A site that mixes exposed hydrocarbon, open backbone and charges of both signs poses a difficult chemical problem: a binder must cover the nonpolar surface without depriving the neighbouring polar groups of partners. The site considered here belongs to an integrating conjugative element protein from Enterobacterales, and the binder is a helical miniprotein of 90 residues.

Target sequence, possibly a single domain of the protein: MKKIMIIGIGIFFTGITQGDATLIINVNAHAEAAMLPVSTPEMTPGIVSDRPLNLPGIGMLFLLGDDPTSVAWLTKNALQLKRHRAEGLAVNIKDIDDLQALRQLAPSVRISPASGSELSRRLQLFHYPVVLTDKALSQQLSHE

Starting binder sequence: DSRREFLRSLFFVPSLRLLIRLIILFFYLESDNEDFDEELVEKGEEVEEYYEETGDKEEAVDMFYEFFSSLDDDYLGEDIKEVLREFVSN

All structures are computed models of the complex, and all binding outcomes are predictions drawn from them rather than measurements. Each variant is made from, and compared with, the best design so far, called the current lead. Target residues are always identified as such; all others belong to the binder.

## Variant 1: E5F and F36G

Predicted binding strength for the E5F and F36G variant is about level with that of the starting design. E5, in helix 1, rests against target S115, and F36, in helix 3, against target L55 and P56. Neither replacement keeps a steady contact, but the binder shifts and L25 reaches target I58. The original contacts may be dispensable, or the new one may compensate. The starting design remains the current lead.

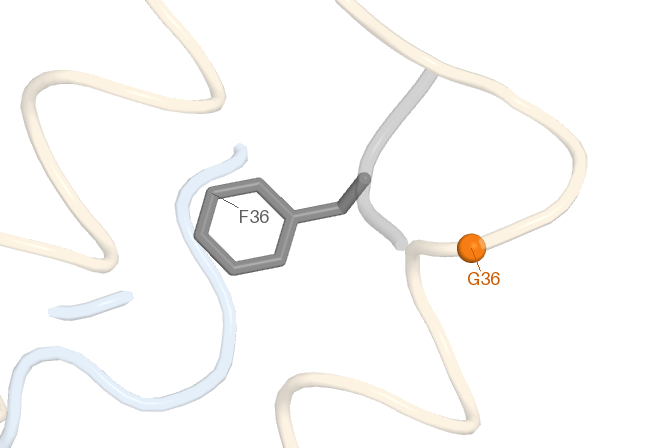
F36G, with the old binder laid onto the new pose, the old side chain gray and the new residue orange; target residues, blue in close-ups, are too distant to be drawn. In every panel, a dashed line is a polar contact in that particular model; the text follows the consensus of the predictions, so the two can differ.

## Variant 2: F12A and L25E

The binder carrying F12A and L25E is predicted to underperform the current lead by a wide margin. In the lead, loop residue F12 lies against target A31 and M35, and L25, in helix 2, against target L55 and L119. The variant cannot be placed reliably on the target. Burying a carboxylate between leucines is a plausible cause, although its effect is not separated from that of F12A.

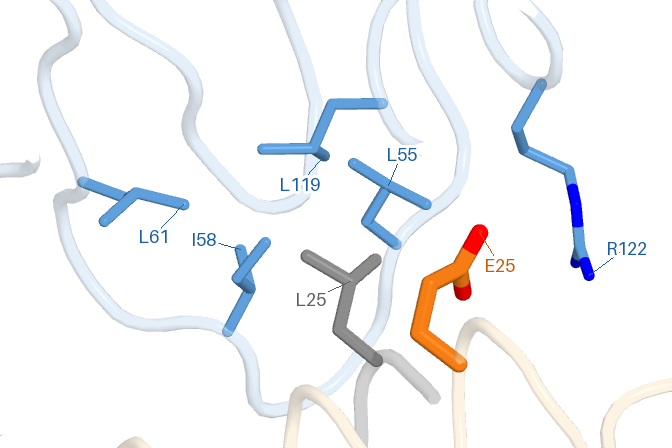
L25E with target L55, I58, L61, L119 and R122.

## Variant 3: L22F and L25I

In the L22F and L25I variant, modelled recognition of the target is far poorer. L22, in helix 2, originally just grazes target L61 and L89, while L25 meets target L55 and L119. No dependable pose emerges, even though both replacements are nonpolar. Shape therefore seems to matter, whether through the bulk of phenylalanine or the branching of isoleucine close to the backbone.

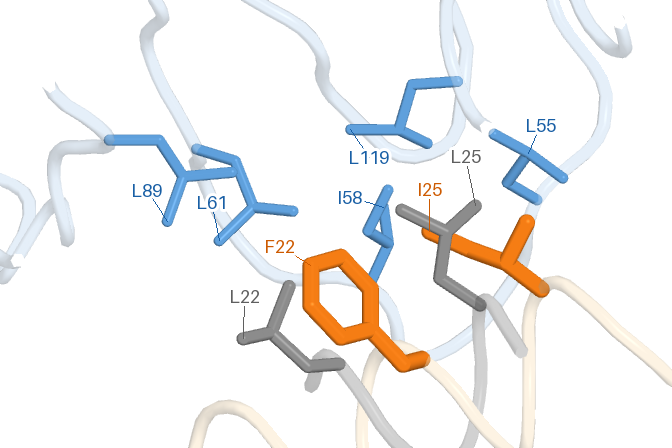
L25I and L22F with target L55, I58, L61, L89 and L119.

## Variant 4: E5R and P14I

Introduced together, E5R and P14I are a predicted improvement for binding. Position 5 exchanges its contact with target S115 for a salt bridge to target E118, although it now lies near target R121. In the loop, P14 only brushes target S112, whereas I14 rests against target E32. As the binder shifts, S2 moves its hydrogen bond from target E118 to target R122, and Y28 engages target P56. Charge pairing and loop packing may both contribute, and both substitutions are carried forward.

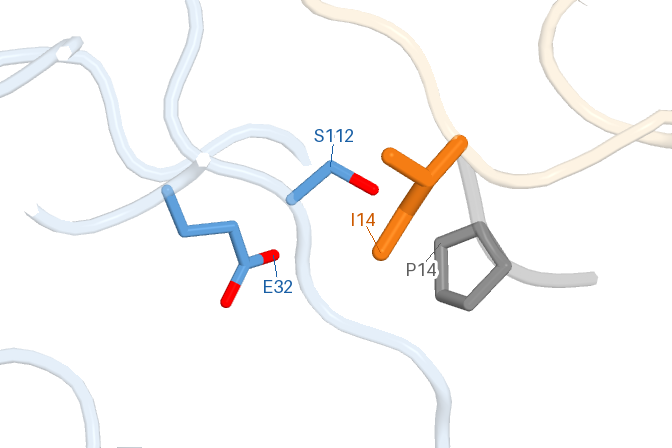
P14I with target E32 and S112.

## Variant 5: F6K and E52K

Computed binding strength for the F6K and E52K variant is far lower than for the current lead. The F6 ring, in helix 1, covers target E118, L119 and R122, but lysine finds no lasting partner. In helix 3, E52K turns a salt bridge with target R85 into a meeting of positive charges. The binder adopts a different pose, which either change could explain.

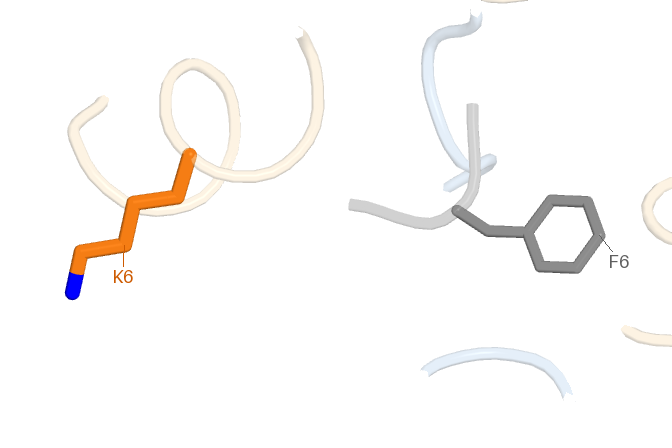
F6K, with the old binder laid onto the new pose and no target residue near enough to draw.

## Variant 6: F6E and V88F

With F6E and V88F, the binder is expected to fall far short of the current lead. Glutamate also loses the contacts of F6, while position 88, in helix 5, has no steady contact before or after. The pose shifts, and F26 takes over the surface of target E118, L119 and R122. Charges of either sign now appear to be poor substitutes for the ring at position 6, though neither is tested alone.

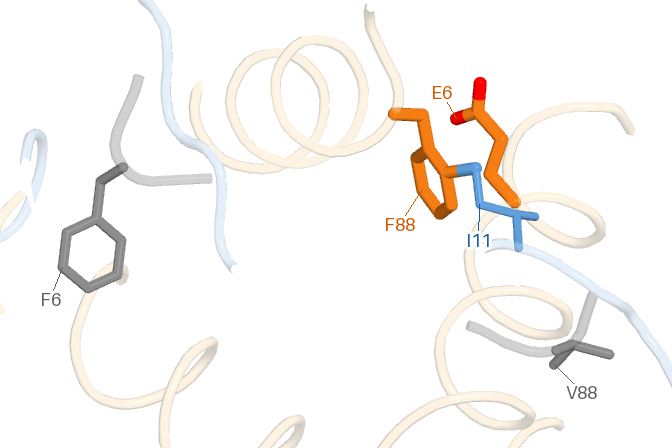
F6E and V88F with target I11, the old binder laid onto the new pose.

## Variant 7: F11V and F87Y

In the F11V and F87Y variant, predicted recognition of the target is better. Neither position 11, in helix 1, nor position 87, in helix 5, holds a steady target contact in either design, so direct contacts do not explain the gain. The effect may come through a shift in pose: S2 regains its hydrogen bond to target E118, F26 settles against that residue, and L25 meets target I58, although F6 leaves target L119. This variant becomes the current lead.

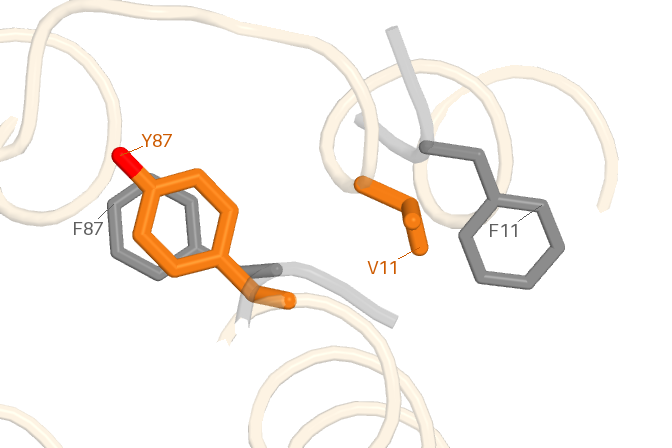
F11V and F87Y, with no target residue near enough to draw.

## Variant 8: R21W and L29K

Introduced into the current lead, R21W and L29K are a large setback for predicted binding. R21, in helix 2, lies along target I58 and L61 and hydrogen bonds to the backbone of target M60 and R85. Tryptophan instead sits against target P56, G57 and I58, bonding to the glycine backbone as the pose shifts. Further along the helix, L29 contacts target R122 and L123, whereas lysine scarcely reaches the arginine. The rigid indole probably cannot reproduce the bridging role of R21, and K29 brings a positive charge toward another.

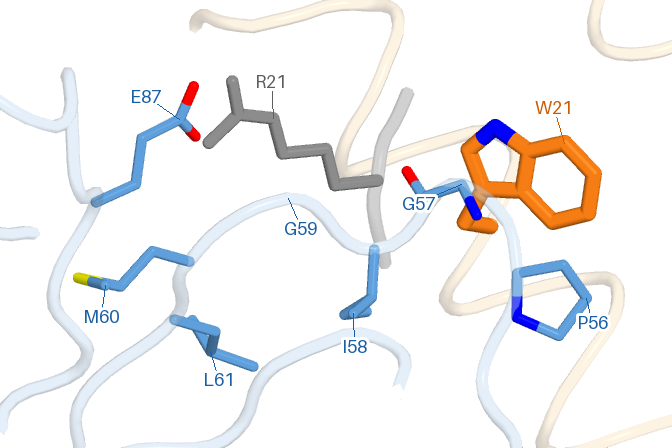
R21W with target P56 through L61 and E87.

## Variant 9: R17E and L25Y

Modelled binding strength for the R17E and L25Y variant is much lower than for the current lead. R17, in helix 2, forms a salt bridge with target E87 despite the nearby target R85 and R110, and L25 fits among target L55, I58 and L119. The variant has no reliable pose to inspect. Repulsion from target E87 and crowding by the larger, more polar tyrosine are both reasonable explanations.

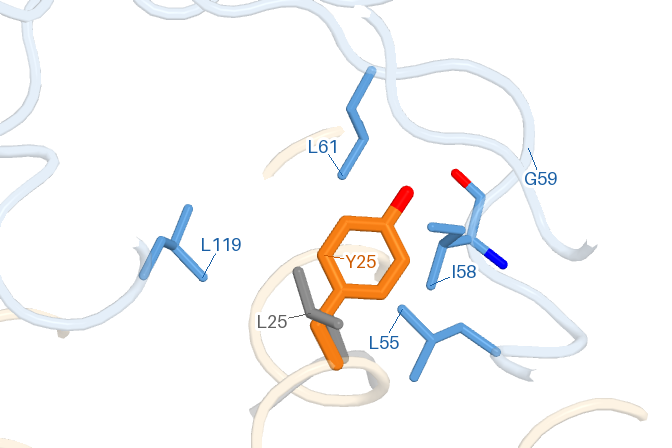
L25Y with target L55, I58, G59, L61 and L119, the variant laid onto the earlier design's pose.

## Variant 10: S15N and L25Y

The binder carrying S15N and L25Y greatly underperforms the current lead in predicted binding. In the lead, loop residue S15 hydrogen bonds to target E87 and R110; in the variant, the placement of the whole binder is again uncertain. The recurrence casts suspicion on tyrosine in the nonpolar recess that L25 occupies, but the longer asparagine could also disturb the serine's hydrogen bonds.

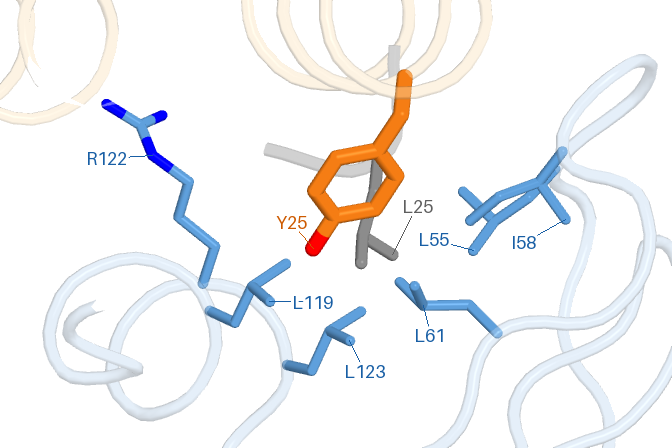
L25Y with target L55, I58, L61, L119, R122 and L123.

## Variant 11: S2E and L22I

In the S2E and L22I variant, computed recognition of the target is much poorer. Where S2, in helix 1, hydrogen bonds to target E118, glutamate sets a like charge beside it while gaining a salt bridge to target R121. L22, which now rests on target L89, gives way to an isoleucine that hardly reaches it. R21 also loses its bonds to the backbone of target M60 and R85. The new salt bridge apparently cannot offset these changes.

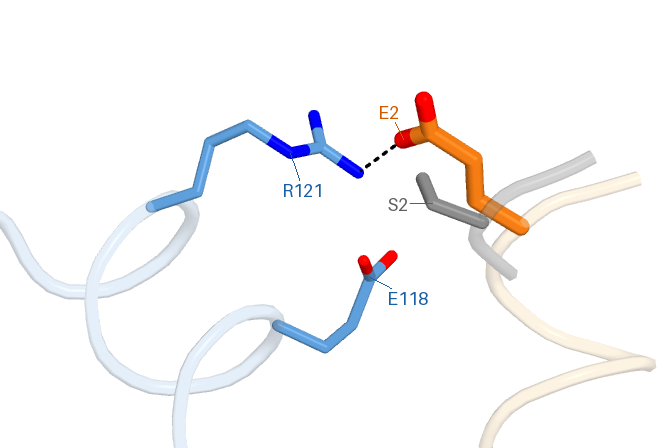
S2E with target E118 and R121.

## Variant 12: R21E and L29T

Taken together, R21E and L29T are a major setback for modelled binding. In a shifted pose, E21 still touches target I58 and bonds to the backbone of target G59, but gives up target M60, L61 and R85. T29 leaves target R122 and L123 and only skims target L55. A carboxylate cannot donate hydrogen bonds to backbone carbonyls as arginine can, which may account for the result along with the reduced packing at position 29.

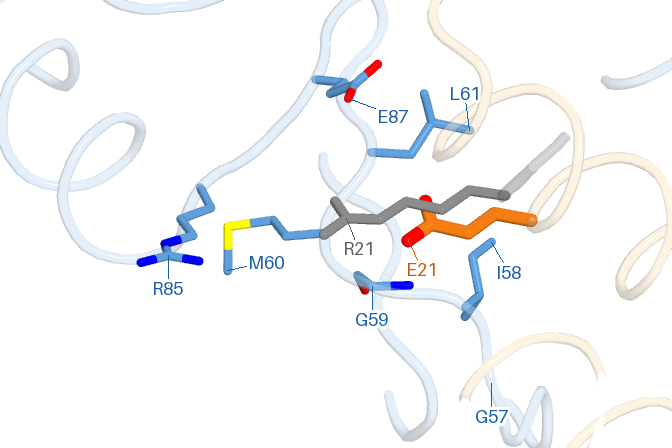
R21E with target G57 through L61, R85 and E87.

## Variant 13: F12M and E30L

Predicted binding strength for the F12M and E30L variant is lower than for the current lead. Methionine does not maintain the ring's contacts with target A31 and M35, and the pose shifts. In helix 2, L30 lies against target R122 but cannot form the salt bridge that E30 makes with it. Losing that pair may outweigh relief of the repulsion from target E118, although the share due to F12M is unknown.

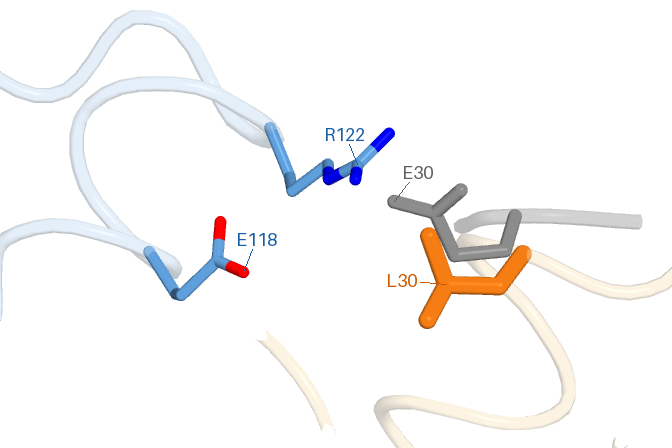
E30L with target E118 and R122.

## Variant 14: L18T and L25F

With L18T and L25F, the design is expected to bind far less well than the current lead. L18, in helix 2, lies against target E87 and L89, whereas threonine offers only a hydrogen bond to the glutamate. F25 retains the leucine's partners and adds target L123. However, L29 loses that same residue, and R21 loses target L61 and its bond to the target M60 backbone. The larger ring may gain contact at its neighbours' expense, or the weaker packing at position 18 may be responsible.

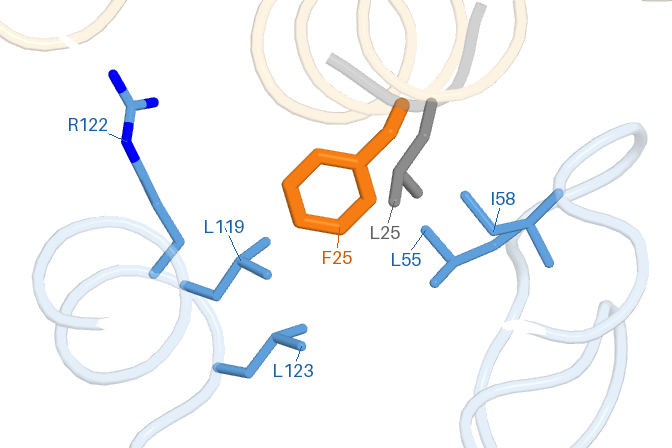
L25F with target L55, I58, L119, R122 and L123, the old binder laid onto the new pose.

## Variant 15: R17W and L18I

In the R17W and L18I variant, predicted recognition of the target is far poorer. Both original residues contact target E87, R17 through a salt bridge, and L18 also touches target L89. The variant yields no trustworthy pose. Tryptophan cannot supply the charge pair, and isoleucine may fit this stretch of helix less well than leucine.

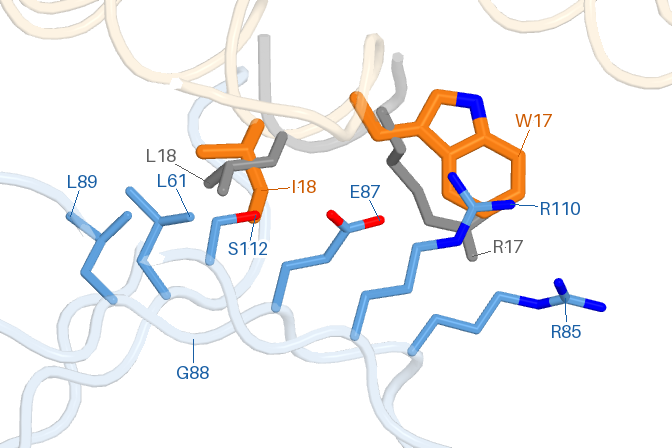
L18I and R17W with target L61, R85, E87, G88, L89, R110 and S112.

## Variant 16: F12N and Y28A

Introduced into the current lead, F12N and Y28A are a large improvement for predicted binding. N12 merely grazes target A31, where F12 covers target A31 and M35. Y28, in helix 2, hydrogen bonds to target N54 and lies across target N54, L55 and P56; alanine keeps only the leucine contact. Elsewhere, F6 regains target L119 and V41 leaves target P56.

These changes are mostly losses and do not readily explain the gain. Smaller side chains may let the rest of the interface seat more comfortably, but neither substitution can be credited alone. Both are carried forward.

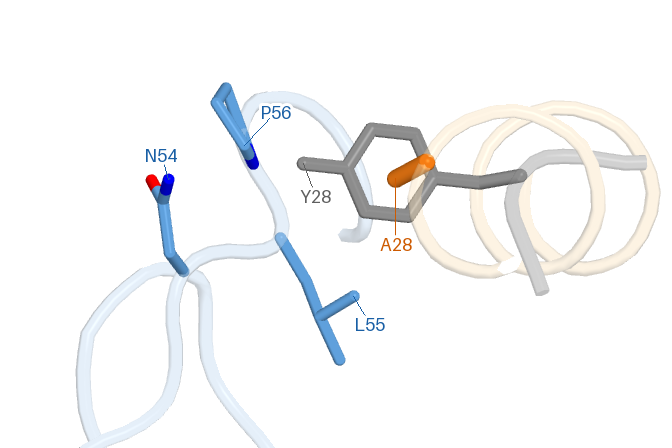
Y28A with target N54, L55 and P56.

## Variant 17: L16F and I24N

Computed binding strength for the L16F and I24N variant is lower than for the current lead. Both positions are in helix 2, and position 16 has no steady target contact with either side chain. N24 preserves the isoleucine's contact with target G57 and adds a hydrogen bond to its backbone. Meanwhile, S2 loses its bond to target R122 and E52 its salt bridge with target R85. The added bond may not repay these losses and the cost of desolvating an amide.

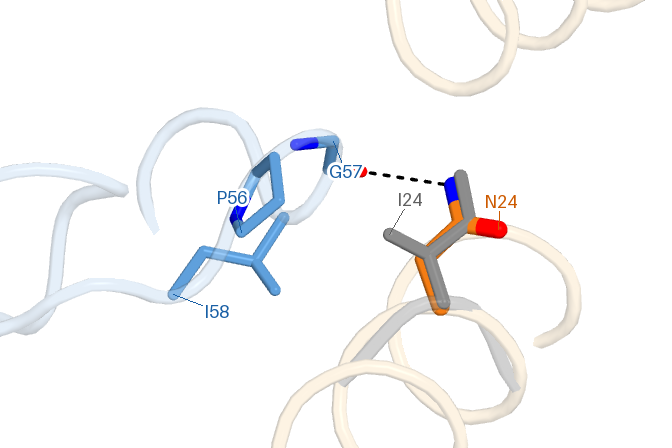
I24N with target P56, G57 and I58.

## Variant 18: N12P and F68A

The binder carrying N12P and F68A underperforms the current lead in modelled binding. Like asparagine, proline stays at the margin, brushing target N28 and A31, and position 68, in helix 4, has no steady contact in either form. V41 regains target P56, while S2 loses its bond to target R122. These contacts explain little; a constrained loop or poorer packing within the binder could be the cause.

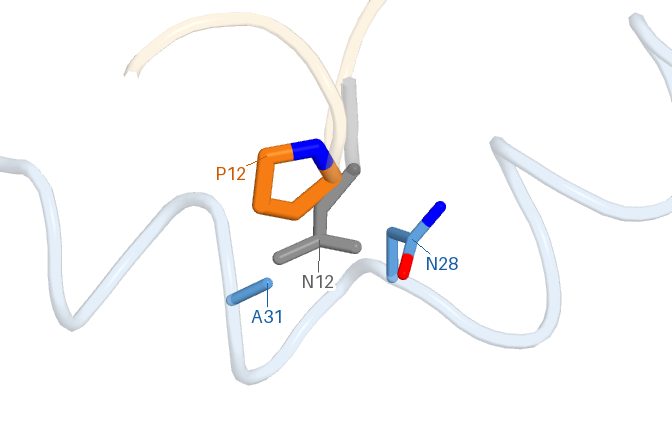
N12P with target N28 and A31.

## Variant 19: F6H and V13R

In the F6H and V13R variant, recognition of the target is predicted to be much poorer. Histidine loses the hold of F6 on target E118 and L119. Loop residue V13 nestles against target A31, E32 and M35, its backbone bonding to target S112, whereas arginine only skims target E32 and S112. The binder shifts, separating S2 from target E118 and R122, and L10 from target A114. The more polar replacements seem to loosen helix 1 and the loop together, and neither is retained.

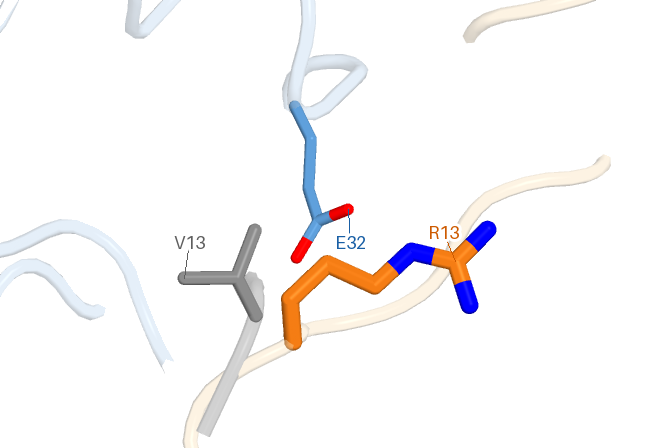
V13R with target E32, the old binder laid onto the new pose.

## The final design and the preferences of the site

The best design overall is variant 16, which carries E5R, F11V, F12N, P14I, Y28A and F87Y and is predicted to bind far better than the starting design.

Final binder sequence: DSRRRFLRSLVNVISLRLLIRLIILFFALESDNEDFDEELVEKGEEVEEYYEETGDKEEAVDMFYEFFSSLDDDYLGEDIKEVLREYVSN

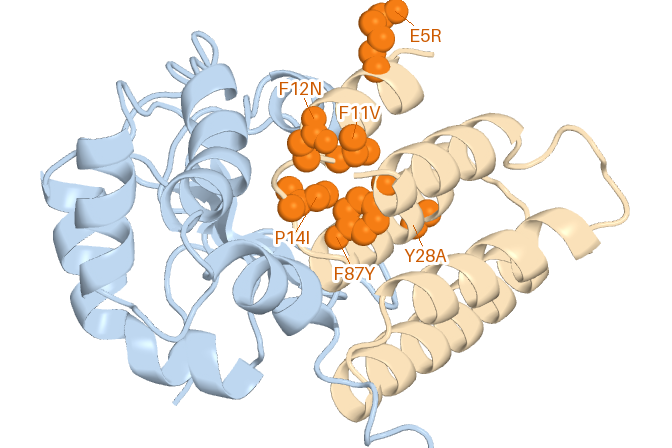
The whole final complex, with the target pale blue, the binder pale orange and the side chains that differ from the start as orange spheres.

Because the substitutions come in pairs, preferences at single positions remain inferences. The predictions favor an interface centred on helix 2, with leucine at position 25 among target L55, I58 and L119, and arginine at position 21 bonding to the backbone of target M60 and R85. Aliphatic residues flank them, namely L18, L22, I24 and L29. Every variant that replaces L25, whether with a charged, aromatic or differently branched residue, fares far worse, as do both that replace R21.

Around this centre, the models favor phenylalanine at position 6 against target E118 and L119, and a compact nonpolar residue at position 13 against target A31, E32 and M35. They retain small hydrogen-bonding side chains at S2 and S15, and complementary charges: R17 for target E87, E30 for target R122 and E52 for target R85. At positions 12 and 28, asparagine and alanine together are preferred to the original aromatics.

The predictions argue against reversing those charges, putting polar residues on the nonpolar contacts and adding bulk at the centre of helix 2. They favor keeping these central interactions intact over gaining an extra hydrogen bond or salt bridge at their expense.